Student: The target is the bacterial regulatory protein RecX: MDNDSVKKELRAVRISAMNILAGREHSIIELRKKLKKKFSKNDDIVHLDELIEIVLQQLLDDNLLNEARFTECFIRSRINKGSGPVRIRHELMERGISSELTNDYLDDSYDFWQQHIEAVRNKRFGIQLPEDYKEQTKQSRFLYQRGFSGEFIRRLFNEV

The starting minibinder is: MSEDEEILERYRRKVIRELRKSGGPSGSITPDDLNDPDAVDELFDSLPDQGKRALRILLVALRGLNEDDYD

Computed backbone of the complex, before any changes:
């Protein structure tokens, strides 16, 4: 494999990565997976894993890849989609984001999350609270799946 | 035309489109604007997230062309 071939391959991976990042922020793990998937079918690329790691480091150095920026954008997007904090933490962990970085951006205010769970429930079920325990259990299951803890759910339904 | 120059033109056009969508300053973005830190800061402040990402790519492409001048 000659230097011109390696330079062309590195440039192709880098251009593809920039196009991916133009669409949205990514974590390092997300971008690595997308690049490996895109280029793994090309039998002509020797040492693809090494090329990808070089490109990832270039993008970090250039600030085109930034996990703090990804984390902020991810949290904002998931809150807007009705996710609770337990699910958001889990999804960020799956994407390689440390608890420390998550804590820099995830609001820890009790009042914020209590207002958010109320908004999420009202949007799905309407303003009226459930009249029987079967409907309350249904709504609780939905809110657990959205990533709200039992504490927030119990308070929502006036359980002390 | 080098690939860096093609990337520069592509993302310059994208930044301009995003500025127009957000009601920010319209018109062309010159290389002098991109070398002025105050102008760059104003551009970032005027852009939505999609435009900010395009502007970062644009600045990296411009830096690549300027580094060729030192060789």
């Amino acid at each position: 494999m000659d230097n011109d071939s390696v330079k062309k391959e590195l440039r192709a991976v880098r251009i593809s990565a920039m196009n991916i990042l133009a669409g949205r922020e990514h974590s390092i793990i997300e971008l690595r997976k997308k690049l490996k998937k895109k280029f793994s079918k090309n039998d002509d690329i020797v040492h693809l894993d090494e090329l990808i790691e070089i490109v990832l480091q270039q993008l970090l150095d250039d600030n085109l890849l930034n996990e703090a920026r990804f984390t902020e954008c991810f949290i904002r997007s998931r809150i807007n989609k009705g996710s609770g904090p337990v699910r958001i933490r889990h999804e960020l962990m799956e994407r390689g984001i440390s608890s420390e970085l998550t804590n820099d951006y995830l609001d820890d205010s009790y009042d914020f999350w209590q207002q958010h769970i109320e908004a999420v429930r009202n949007k799905r079920f309407g303003i009226q609270l459930p009249e029987d325990y079967k409907e309350q259990t249904k709504q609780s299951r939905f809110l657990y799946q959205r990533g709200f803890s039992g504490e927030f759910i119990r308070r929502l339904f006036n359980e002390v | 035309m080098s690939e860096d120059e093609e990337i520069l033109e592509r993302y310059r056009r994208k930044v301009i489109r995003e500025l127009r969508k957000s009601g920010g300053p319209s018109g062309s973005i010159t290389p002098d604007d991109l070398n002025d830190p105050d102008a760059v800061d104003e551009l970032f402040d005027s852009l939505p997230d999609q435009g900010k990402r395009a502007l970062r790519i644009l600045l990296v492409a411009l830096r690549g062309l300027n580094e060729d001048d030192y060789d």

Tutor: Every structure and effect described here comes from a computed prediction of the interface, not from measurement.

Student: The first step is E3M+D49S+R63Q. These binder residues form salt bridges with target R11, R76 and D62, respectively. Would the replacements make a poorer binder?

Tutor: Yes, a poorer one is predicted. M3 rests against target I15, but S49 and Q63 have no lasting partner. Losing three charge pairs probably outweighs the added nonpolar contact, though their costs can't be separated.

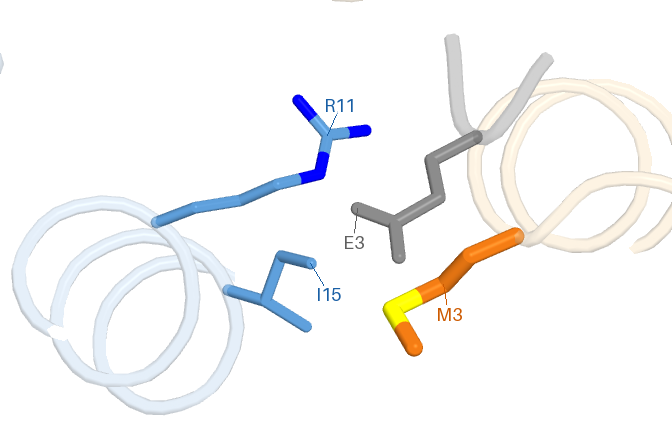
E3M near target R11 and I15, with the old side chain gray, the new one orange and target residues blue. Here and below, any dashes link polar atoms that lie close in one sampled model; the discussion ignores those that don't recur across predictions.

Student: Which direction does affinity move with E3D alone, which shortens the side chain paired with target R11?

Tutor: Its predicted value stays about put. D3 loses the salt bridge and lies against target I15, so the bridge seems dispensable or compensated. The starting design remains the current lead.

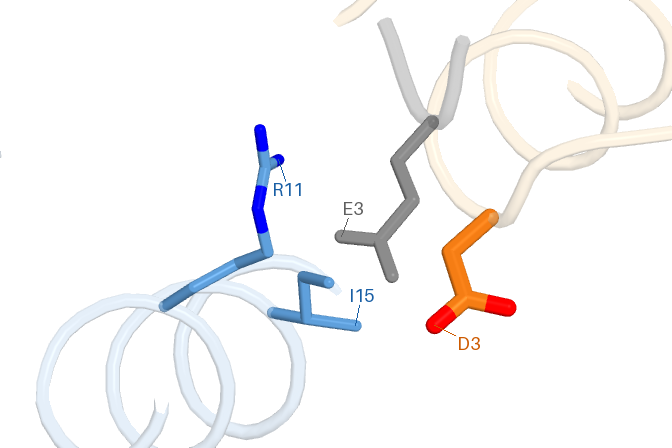
E3D beside target R11 and I15.

Student: Binder Y11, in helix 1, hydrogen-bonds to target N19 and sits against A22. How does Y11Q alter the interaction?

Tutor: The modelled interaction is diminished. Q11 only grazes target A22, the hydrogen bond disappears, and binder I57 loses target M18. The tyrosine probably supplies both reach and a packing surface that glutamine lacks.

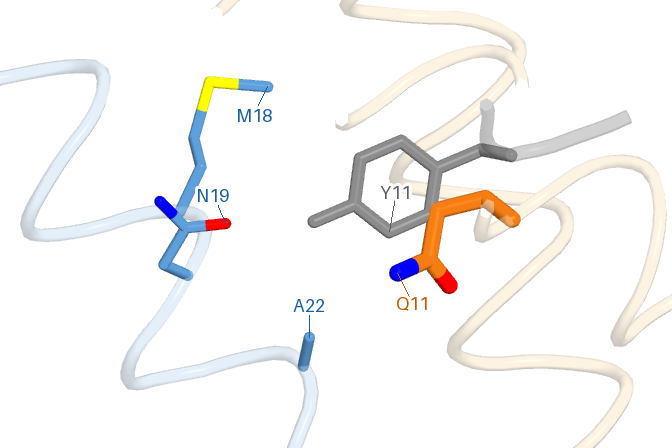
Y11Q with target M18, N19 and A22.

Student: Next is E3P+R53K+R56Q. E3 pairs with target R11. In helix 4, R53 hydrogen-bonds to the target backbone at L21, A22 and G23, while R56 pairs with target E25. Weaker or stronger?

Tutor: Far weaker, by prediction, with no reliable placement of the binder. Lysine may fail to reproduce arginine's spread of hydrogen bonds, glutamine has no charge, and proline can disturb a helix. Any could contribute.

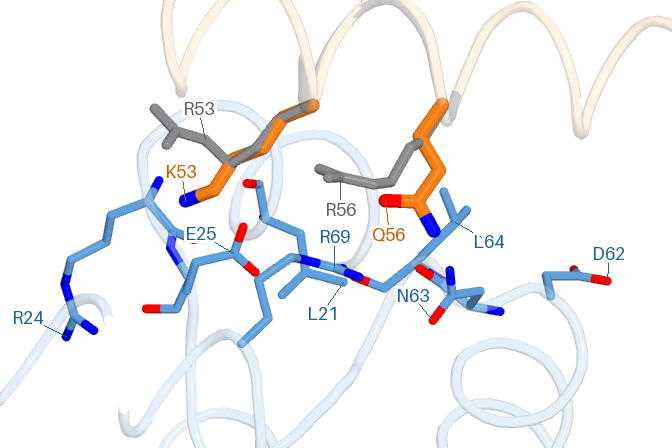
R56Q and R53K, overlaid on the earlier pose, near target L21, R24, E25 and R69.

Student: Give a verdict on R17E+D33E+Q50K: tighter, looser or the same? Only Q50 reaches the target, brushing its A22.

Tutor: About the same, as computed. None of the new side chains holds a contact, which may explain why even a charge reversal is tolerated. These replacements aren't kept.

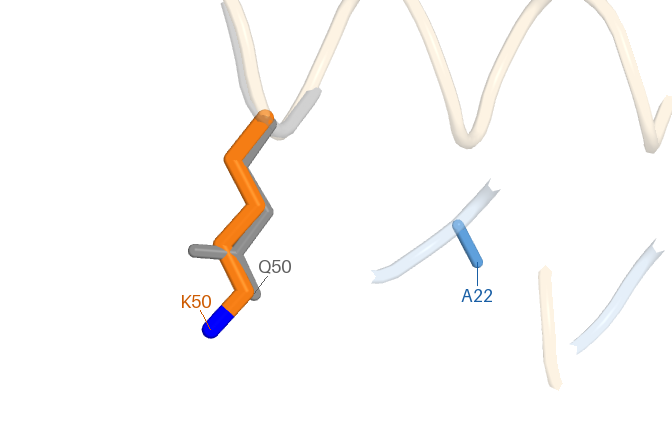
Q50K near target A22.

Student: What happens to binding with D4F+I57K+R63N? D4 and R63 pair with target R11 and D62, and I57 nestles among target M18, A22 and L64.

Tutor: It is predicted to fall sharply, and the new contacts are too uncertain to read. Putting a charged lysine into a nonpolar patch is a plausible cause, but two salt-bridging residues go as well.

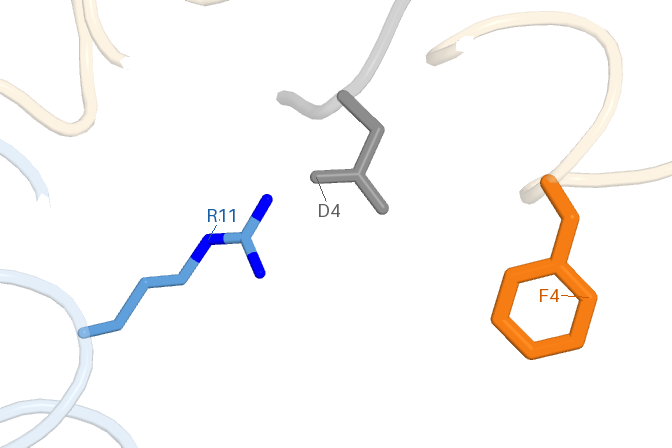
D4F, overlaid on the earlier pose, beside target R11.

Student: Suppose E3Q+D4E+R56F were present, changing both partners of target R11 and the arginine paired with target E25. Would this be a poorer binder?

Tutor: Yes, a much poorer one in the prediction, which settles on no dependable arrangement. Phenylalanine cannot replace the charge pairing with target E25, although the helix 1 replacements may share the blame.

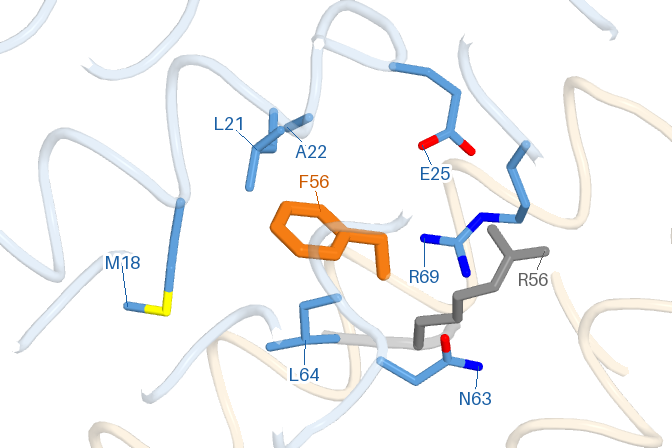
R56F with target residues including E25, L64 and R69.

Student: Which way does affinity move with E3Y+Y11L+R53V? E3 meets target R11, Y11 meets target N19 and A22, and R53 holds the target backbone.

Tutor: Steeply downward, the prediction says, with no trustworthy binding position. Leucine and valine side chains cannot hydrogen-bond, so polar anchors on both helices are probably lost together.

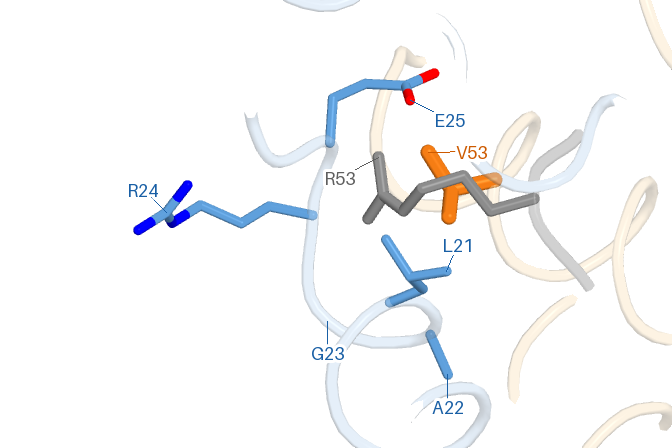
R53V beside target L21 through E25.

Student: Would E3D+D4Y+A54F bind more weakly or more strongly than the current lead? Both acids pair with target R11, while A54 has no stable contact.

Tutor: More strongly, by prediction, and it becomes the current lead. D3 lies against target R11 and I15, Y4 skims target R14, and F54 reaches target A22. E3D alone changes little, so I suspect the aromatics, perhaps F54 covering surface that alanine cannot reach, but neither is isolated.

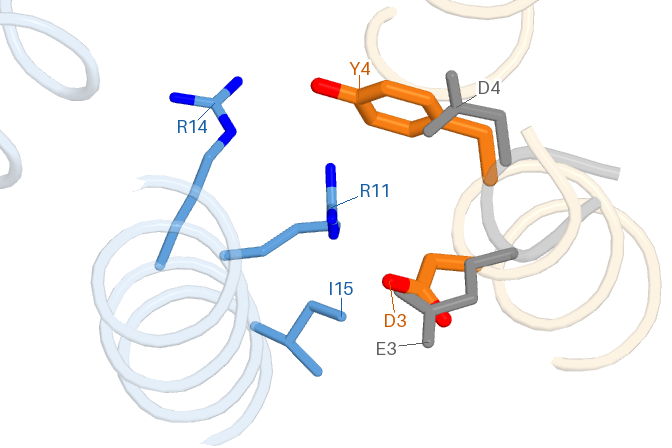
E3D and D4Y with target R11, R14 and I15.

Student: What is the verdict on Y4K+R53Y+R56T? Y4 skims target R14, R53 bonds to the target backbone at A22 and G23, and R56 pairs with target E25.

Tutor: Much looser binding is expected, and no convincing complex emerges. Removing both arginines plausibly releases the target's loop around E25, though Y4K may contribute too.

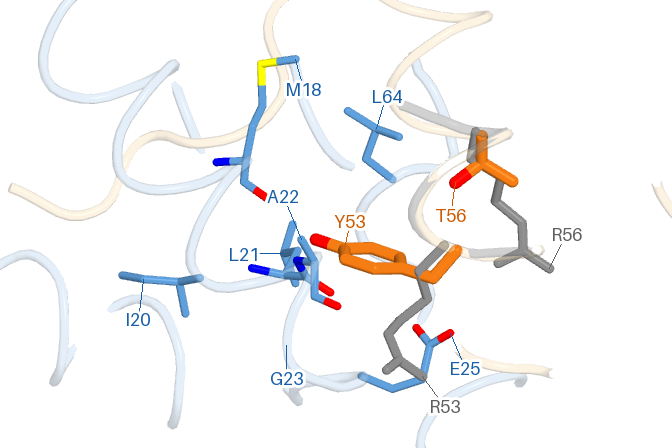
R53Y and R56T, overlaid on the earlier pose, near target A22, G23 and E25.

Student: How does D3N+Y11H+R56T alter the interaction? D3 touches target R11 and I15, Y11 holds target N19 and A22, and R56 bridges to target E25.

Tutor: It is greatly diminished in the prediction, leaving the binder's position unresolved. Keeping binder R53 seems insufficient. Histidine's shorter reach and the missing charge at position 56 are both candidate causes.

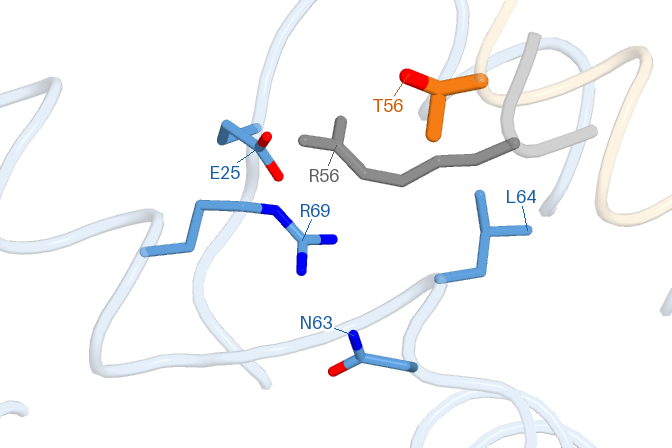
R56T with target E25, N63, L64 and R69.

Student: What happens with Y4F, given that Y4 makes only glancing contact with target R14?

Tutor: Predicted binding stays roughly level. F4 has no persistent contact, so the hydroxyl seems to add little here. The current lead retains Y4.

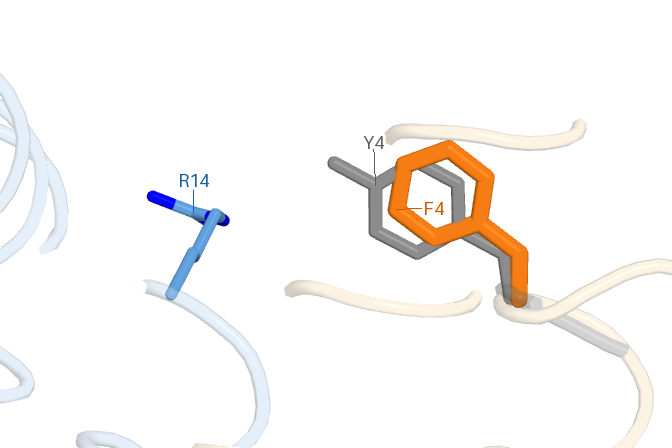
Y4F near target R14.

Student: Suppose G64L were added in helix 4, where the binder's glycine has no regular partner. Would the binder be poorer?

Tutor: No, it is predicted to be better, and this becomes the current lead. Binder L64 leans on target R14, while Y4 now hydrogen-bonds to that arginine and contacts target R11 and I15. Leucine may cover the arginine's nonpolar stem and also steady the helix better than glycine.

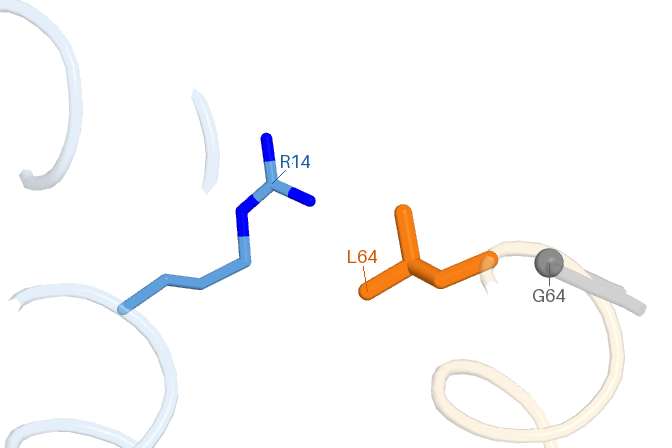
G64L beside target R14.

Student: Where does affinity go with R53Q+F54Y+D68A? R53 holds the target backbone and lies along its R24 and E25, F54 covers target A22, and D68 just brushes target R11.

Tutor: Downward, as modelled. Q53 hydrogen-bonds instead to target R69 and the backbone of target L21 and L64. Y54 still covers target A22, and A68 has no lasting contact. The new bonds may not make up for arginine's hold on the loop, but the other replacements cloud that inference.

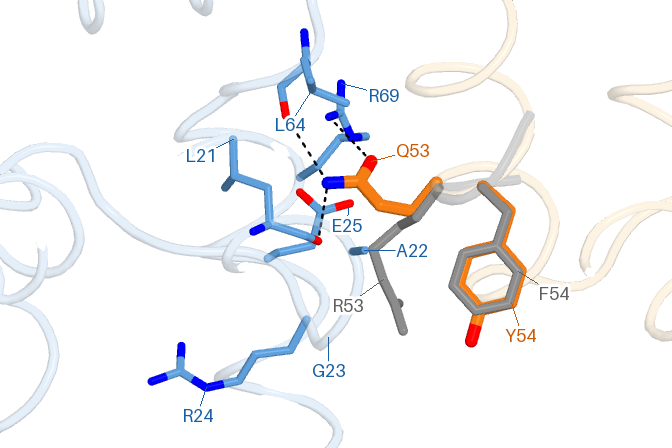
R53Q and F54Y with target L21 through E25, L64 and R69.

Student: State how R10K+P48G+D68E alters the interaction. R10 hydrogen-bonds to target N19, P48 sits in a loop without a stable target contact, and D68 grazes target R11.

Tutor: The computed interaction is enhanced, and all three replacements join the current lead. K10 keeps the bond to target N19, G48 stays unengaged, and E68 forms a salt bridge with target R11. Glutamate's extra reach is the most visible explanation, though it isn't tested alone.

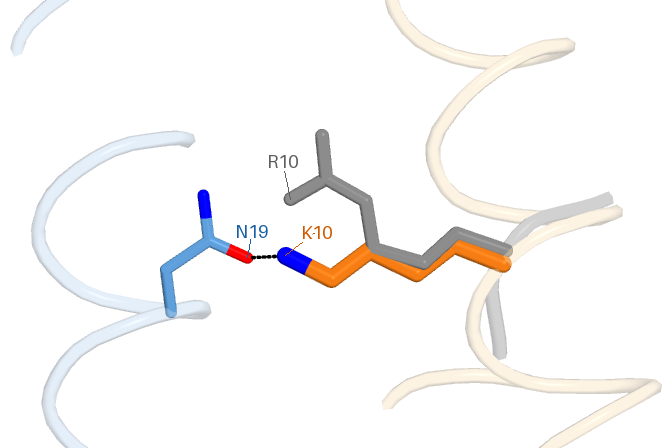
R10K beside target N19.

Student: Would I57V bind more weakly or more strongly? I57 rests on target M18 and A22.

Tutor: Probably neither; the predictions are roughly equal. V57 keeps both contacts, and binder V60 and L64 now touch target M18, perhaps compensating for the smaller side chain. The current lead keeps I57.

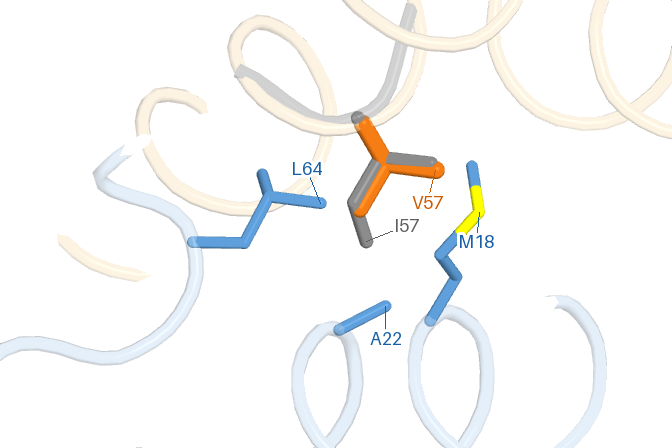
I57V with target M18, A22 and L64.

Student: Which design is best overall?

Tutor: The one carrying E3D+D4Y+R10K+P48G+A54F+G64L+D68E. It is predicted to bind far better than the start, with a confidently modelled interface.

Its sequence is: MSDYEEILEKYRRKVIRELRKSGGPSGSITPDDLNDPDAVDELFDSLGDQGKRFLRILLVALRLLNEEDYD

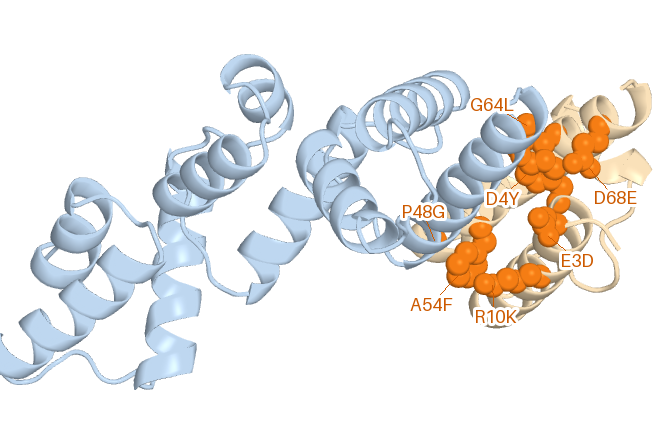
The final complex, with the target pale blue, the binder pale orange and side chains that differ from the start as orange spheres.

Student: What does this target want from a binder?

Tutor: In helix 4, the predictions favor arginine at 53 for the target backbone at A22 and G23, and arginine at 56 for target E25. Every variant replacing either fares worse, though always alongside other replacements. They also favor nonpolar packing: isoleucine or valine at 57 against target M18 and A22, leucine at 64 against target R14, and possibly phenylalanine at 54.

In helix 1, they favor tyrosine at 11 for target N19 and A22. Position 3 tolerates either acid, and position 4 accepts tyrosine or phenylalanine, at least before G64L. The best design also pairs binder D49, R63 and E68 with target R76, D62 and R11, respectively.

The predictions discourage giving up Y11 or the two central arginines, placing a charge at 57, and stripping several salt bridges at once. The gains come from designs that keep this core and add contacts around it.